Q: An arginine on one of the target's helices meets side chains from two binder helices and the backbone beside a third. The target is 2-amino-4-hydroxy-6-hydroxymethyldihydropteridine pyrophosphokinase from Pseudomonadota, and the binder is a 77-residue miniprotein.

Target: MAIVPAYIGMGSNLHNPPRQLRQALAHLAELSSATLMQVSGFYRNPAMNAPGLAEQPDFVNAVARLDSQLSPHELLDQLQAIERRQHRQRDRDLRWGPRTLDLDLLVYGDVQLADDRLTIPHPGLEHRPFVVFPLVEIEPQLIVPGMGEIGEIAARLDAGQLLRIDS

Starting binder: MPYADLSAEELVEEARKLVAELKARLLADDDDDDEDDDEIIEELRALYKALKKNGGLPFLSKELRVDLIAFAPPDPQ

Here is the predicted structure of the unmutated complex.
């Protein structure tokens, strides 16, 4: 069976974001056809792009590596199931506002894929410090197909106000 | 420090138990768990520090090492 390293982006800015990420990690660790191999620290990422709503909570972001026996689309299905499950666990009355948790498939081995459900590598990841810097932390020599080495991508970015936090 | 007298093997077993408890709480469908989770996380950090101090980190299985990083990462500095 082929086992492929897959990299998952995680983000939350609602309902205790560090706990949302830990819950997502617990669900990822339960997947039967993928193994959680590495996790970055958590990063605080200020949400400064909302004029008129300058009081939006900061995001907490992290990345994880799964060694996956699932195809890219099967893995996407599992990520989406986790997102929906965590929305239900937090919101009993529910259906209010934006999502509590985002999970994105960032990189899947050497695959380059673009269809109506999925684009791999994730579009624009090379411009996102909250993805790139956590990826450097866990896989400093990662080659992102079509974009180059993660360390060189990071060297072209400004971390801005991104801050690694204590879990 | 409650863990100062435990052997590396005892520390690993305690860490395994706390990780299992934390995972169970995180997977549970109960809104009241947040504050108890923080307490378990702090205990896991204390266990990790004790293992590091007594040279016990090599006794951690691969799975437990990943779980400790995922659920109770050590201080970055």
């Amino acid at each position: 069976m082929a086992i492929v390293p897959a990299y998952i982006g995680m983000g939350s800015n609602l309902h205790n974001p560090p706990r949302q990420l830990r819950q997502a990690l617990a669900h990822l660790a339960e997947l039967s056809s993928a193994t959680l191999m590495q996790v970055s620290g958590f990063y605080r990422n200020p949400a400064m792009n909302a004029p008129g709503l300058a009081e939006q909570p900061d995001f907490v972001n992290a990345v994880a590596r799964l060694d996956s026996q699932l195809s890219p689309h099967e893995l996407l299905d599992q990520l989406q199931a986790i997102e929906r499950r965590q929305h239900r666990q937090r919101d009993r009355d529910l259906r209010w506002g934006p999502r509590t948790l985002d999970l994105d498939l960032l990189v899947y081995g050497d695959v380059q894929l673009a269809d109506d459900r999925l684009t791999i590598p994730h579009p624009g990841l090379e411009h996102r410090p909250f993805v790139v810097f956590p990826l450097v932390e866990i896989e400093p020599q990662l080659i992102v197909p079509g974009m180059g080495e993660i360390g060189e991508i990071a060297a072209r970015l400004d971390a801005g106000q991104l801050l690694r936090i204590d879990s | 420090m409650p863990y100062a007298d435990l052997s590396a093997e005892e520390l690993v077993e305690e860490a395994r138990k706390l990780v299992a408890e934390l995972k169970a709480r995180l997977l549970a469908d109960d809104d009241d768990d947040d504050e108890d989770d923080d307490e378990i996380i702090e205990e896991l950090r204390a266990l990790y520090k004790a293992l590091k101090k007594n040279g016990g980190l090599p006794f951690l299985s691969k799975e437990l090492r990943v779980d400790l990083i995922a659920f109770a990462p050590p201080d970055p500095q």

How do they fit together?

A: All structures and changes in binding here are computed, and none is measured. That arginine, the target's R22, meets binder L26, I41 and F71, with R45 nearby. Binder L26 and L27 lie along the same target helix, D34 and D37 form salt bridges with target R19, and V66 rests on target L36 and M37. The binder's tail reaches target D166.

Q: The first mutant combines A28->V and D29->E. Both original residues graze target Q89, and D29 also grazes R92. What is the verdict?

A: Neutral, by prediction. V28 brushes target Q23, and E29 has no steady partner. These marginal contacts seem to matter little.

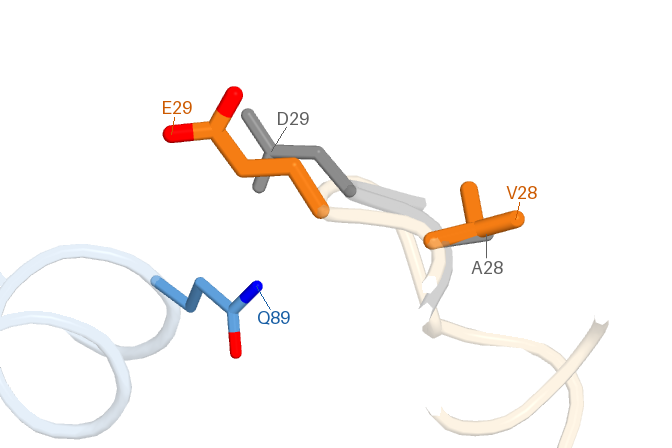
A28->V and D29->E beside target Q89, with old side chains gray, new ones orange and target residues blue. Here and below, any dashes link polar atoms that lie close in one sampled model; the description keeps to bonds found in a majority of the models.

Q: Binder D31 skims target R90 and R92, while neighboring loop residue D33 has no lasting contact. Do D31->E and D33->E strengthen binding?

A: No, predicted binding stays about the same. The longer E31 forms a salt bridge with target R90, and E33 remains unpaired. An exposed ion pair may barely repay the cost of displacing water.

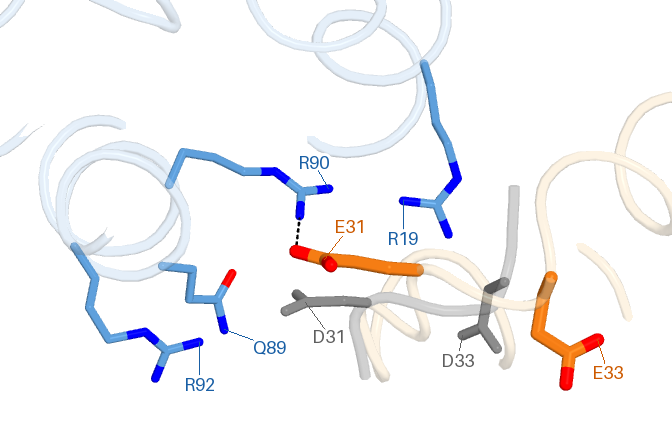
D31->E and D33->E with target R19, Q89, R90 and R92.

Q: Binder D34 leans on target R19 and pairs with its charge, and D75 just reaches target D166. Is a mutant with D34->Y and D75->E a better binder?

A: No, it is modelled as on par with the start. Y34 lies against R19 without the salt bridge, which therefore looks dispensable. E75 puts a negative charge near the negative D166.

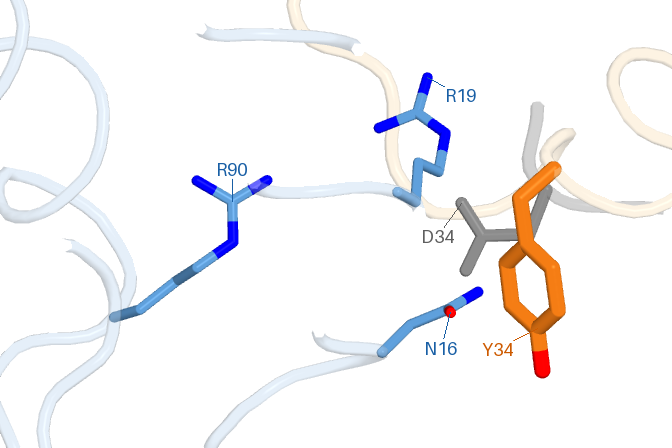
D34->Y with target N16, R19 and R90.

Q: Next come D67->L, where the third-helix aspartate has no steady contact, and D75->S, beside target D166. Is this predicted to be an improvement?

A: Yes, a large one, and this mutant becomes the current lead. L67 lightly meets target A29 and L36, and S75 lightly meets R164 and D166. Binder K23 also gains a salt bridge with target E30. Removing acids from beside a nonpolar patch and another acid plausibly helps, though neither substitution can be credited alone.

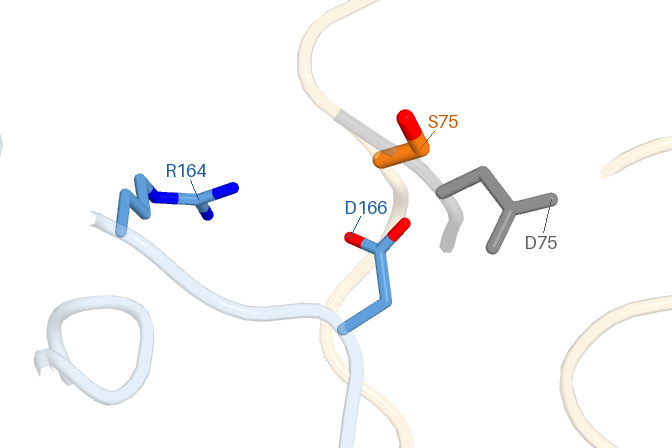
D75->S with target R164 and D166.

Q: With both carried forward, binder L27 sits against target A26, H27 and E30, and V66 against L36 and M37. Which way does binding move with L27->F and V66->Y?

A: Sharply downward in the prediction. The binder has no reliable placement, so new contacts cannot be read. Either ring, or both, may be too bulky.

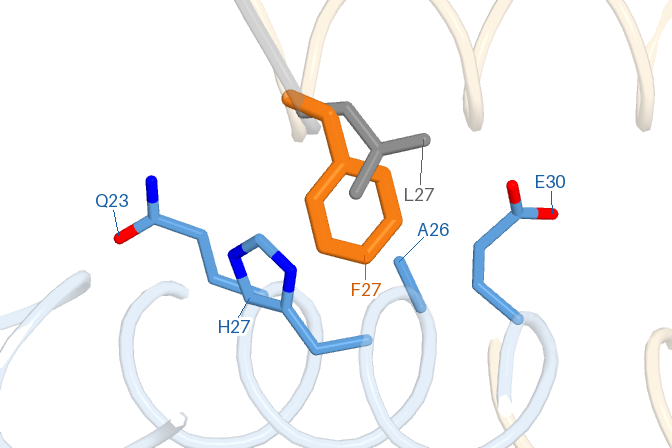
L27->F, overlaid on the earlier pose, with target Q23, A26, H27 and E30.

Q: Binder I41 rests on target R22, and L67 grazes A29 and L36. What is the verdict on I41->Q with L67->F?

A: Strongly detrimental, as computed. Q41 hydrogen-bonds to R22 and F67 presses on A29, but binder F71 leaves target A26, and binder R45 loses its bond to the S167 backbone. Perhaps the arginine's carbon stem prefers a nonpolar neighbor, or the ring disturbs the fit.

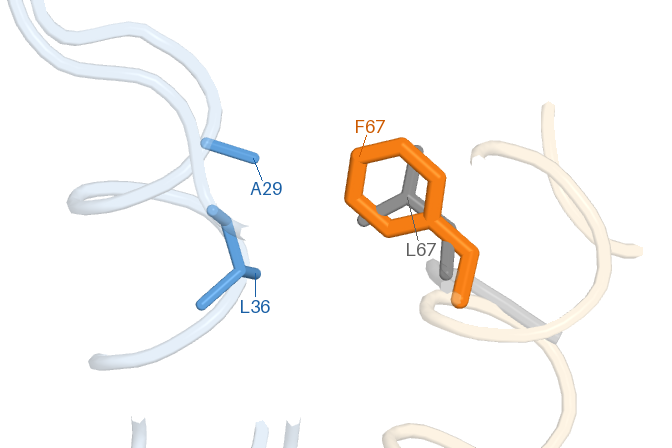
L67->F with target A29 and L36.

Q: Binder D37 has a salt bridge with target R19, and I69 skims V39. Do D37->G and I69->F strengthen binding?

A: No, it is expected to stay much the same. G37 gives up the bridge, while F69 settles against target V39 and S40. The effects may cancel, or both may be small.

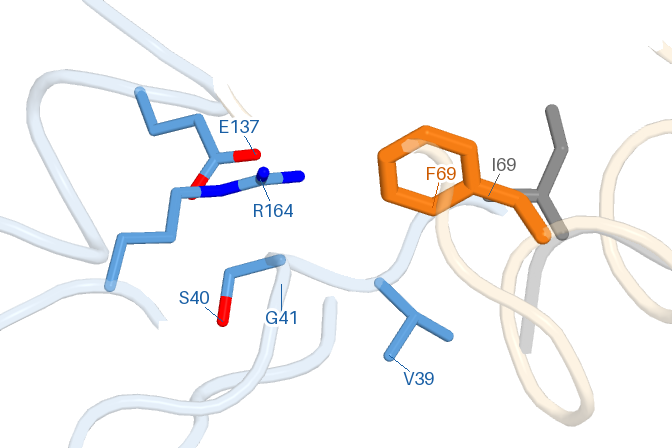
I69->F with target V39, S40, G41, E137 and R164.

Q: In the current lead, binder D29 lies against target Q89 and I69 still skims V39. Do D29->E and I69->V make a better binder?

A: No, the two designs are predicted to be level. E29 brushes target R88 and Q89, and V69 loses steady contact. Position 69 apparently tolerates nonpolar side chains of several sizes.

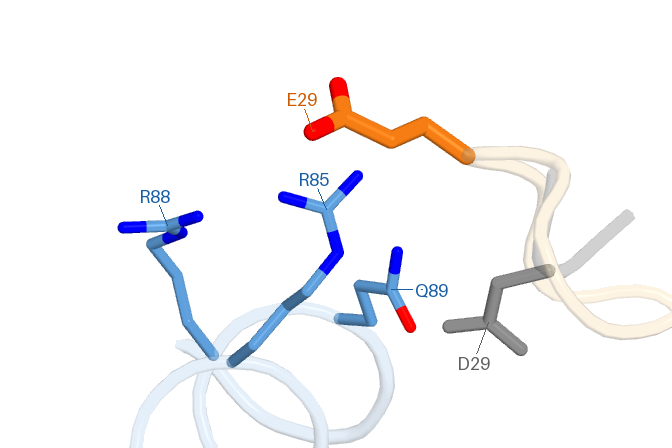
D29->E, with the old binder overlaid on the new pose, beside target R85, R88 and Q89.

Q: Another mutant pairs L27->Y, at the leucine facing target A26, H27 and E30, with I41->Q, at the isoleucine on R22. Is it an improvement?

A: No, a large predicted step backward. Y27 hydrogen-bonds to E30 and Q41 stays on R22, but the binder shifts. Its L26 loses its packing against target Q23 and A26, and its D34 loses the bridge to R19. Both mutants with a ring at 27 fare badly, as do both with Q41, so the blame cannot be separated.

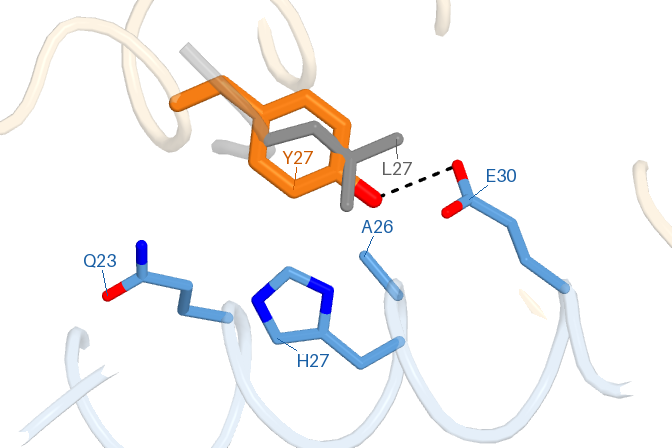
L27->Y with target Q23, A26, H27 and E30.

Q: Binder D30 grazes target R19, and D33 has no regular partner. Which direction does binding take with D30->N and D33->N?

A: The prediction shows no real movement. N30 brushes target R19 and Q89, and N33 stays free, suggesting that these loop charges contribute little.

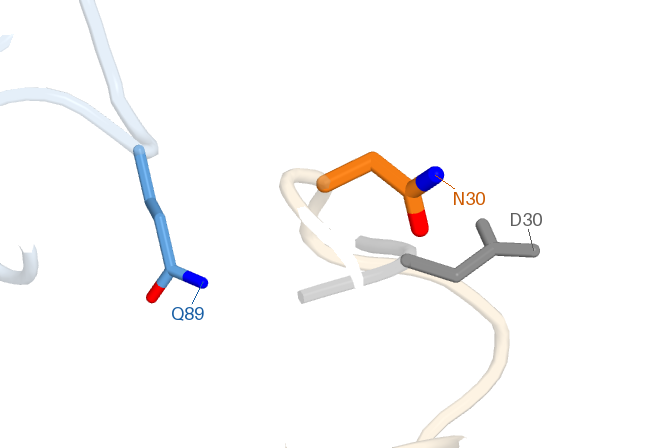
D30->N, with the old binder overlaid on the new pose, beside target Q89.

Q: Binder D29 contacts target Q89, while F71 lies over R22 and A26 and has a backbone hydrogen bond to R22. What is the verdict on D29->A with F71->Y?

A: Markedly detrimental in the model. A29 of the binder loses contact, and Y71 keeps only its packing against R22. The added hydroxyl may fit poorly there. However, the tolerated changes at 29 all keep an acid, so losing that charge could also matter.

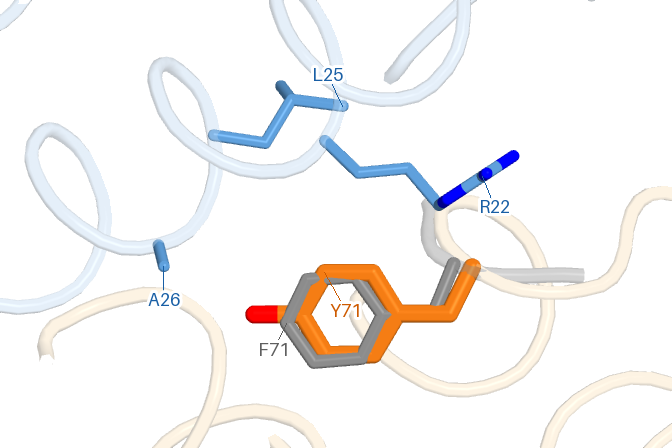
F71->Y with target R22, L25 and A26.

Q: Binder A70 sits against target L25 and V39, and P73 skims R22 and G41. Do A70->G and P73->G strengthen binding?

A: Yes, predicted binding is plainly stronger, and this is now the current lead. G70 lightly touches target R22, L25, V39, F42 and S167, and G73 makes a backbone-to-backbone hydrogen bond with S167. Binder V66 and L67 gain packing against target Q38 and A29, respectively. Glycine may let the chain settle closer, and unlike proline it has a backbone NH to donate. The two substitutions' shares are unknown.

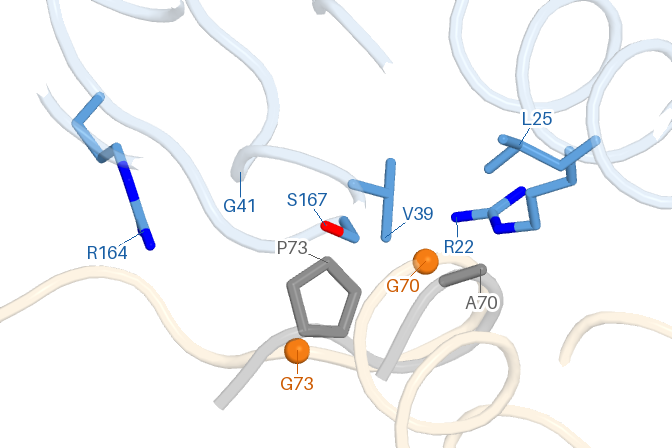
A70->G and P73->G with target R22, L25, V39, G41, R164 and S167.

Q: With those glycines kept, binder V66 spans target L36 through V39, and P76 rests on R164. Do V66->E and P76->W give a better binder?

A: No, a much poorer one by prediction. The binder shifts, with E66 moving toward target A29 and T35 and bonding to the L36 backbone, and W76 finding no steady partner. A charge probably suits this largely nonpolar strand surface badly, though the tail substitution may contribute.

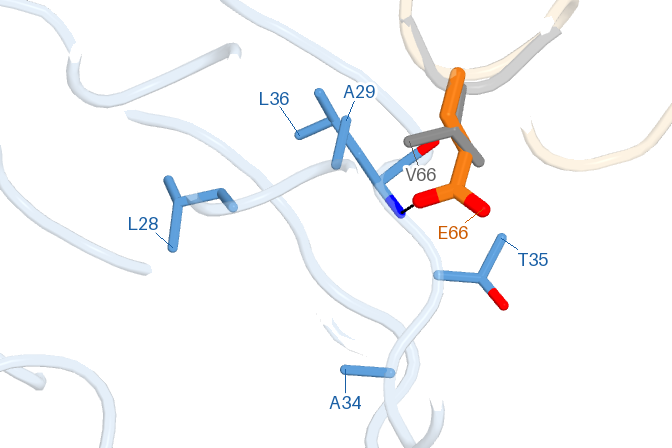
V66->E, with the old binder overlaid on the new pose, beside target L28, A29, A34, T35 and L36.

Q: Binder L26 nestles among target R19, R22, Q23 and A26, and D34 pairs with R19. Are L26->D and D34->E an improvement?

A: No, the model shows a severe setback, with no dependable pose. Since position 34 earlier tolerated tyrosine, L26->D is the likelier cause. Despite the nearby arginines, this niche seems to need nonpolar bulk.

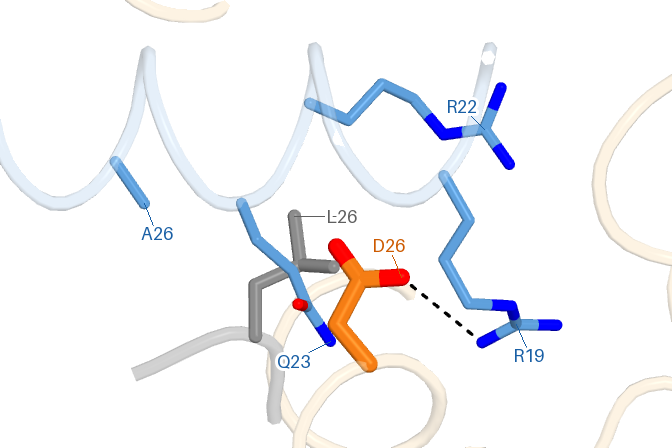
L26->D with target R19, R22, Q23 and A26.

Q: What about L26->S, in that same niche, with P76->M, at the proline on target R164? Which way does binding go?

A: Steeply downward, as predicted. S26 touches only Q23, M76 has no steady contact, and binder I69 loses its hold on target V39 and S167. A small polar residue probably underfills the niche, although both mutants replacing P76 also fare badly.

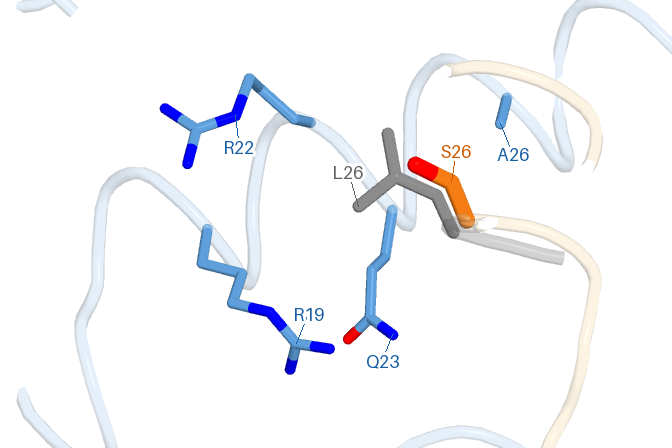
L26->S with target R19, R22, Q23 and A26.

Q: Which design is best overall?

A: The one carrying D67->L, A70->G, P73->G and D75->S. It is predicted to bind far better than the start, with a confidently modelled interface in which binder S75 now hydrogen-bonds to target D166.

Final binder: MPYADLSAEELVEEARKLVAELKARLLADDDDDDEDDDEIIEELRALYKALKKNGGLPFLSKELRVLLIGFAGPSPQ

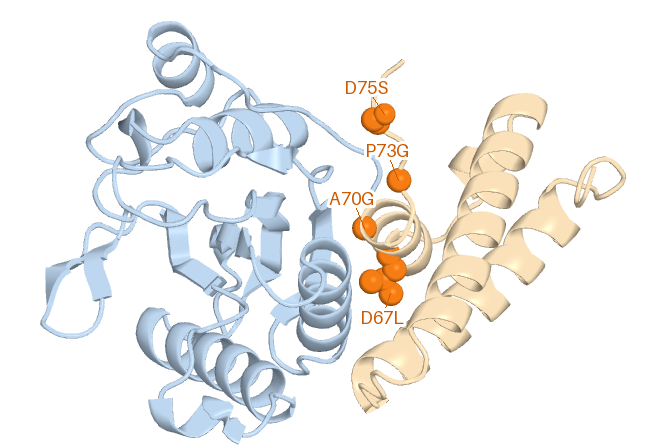
The final complex, with the target pale blue, the binder pale orange and side chains differing from the start as orange spheres.

Q: What does this target want from a binder?

A: The predictions favor nonpolar contact along the target helix from R19 to E30, supplied by binder L26, L27, I41 and F71, and against the strand from L36 to V39, supplied by V66, with L67 on nearby A29. They also favor glycines at 70 and 73 and an uncharged serine at 75, in a tail that hydrogen-bonds to target R164, D166 and S167, with P76 retained. Single salt bridges to target R19 or R90 appear to count for little.

They disfavor polar residues at binder 26 and 41, a charge at 66, rings at 27, 66 and 67, and tyrosine at 71. Each warning comes from paired substitutions, so it is an inference about where the predicted loss arises.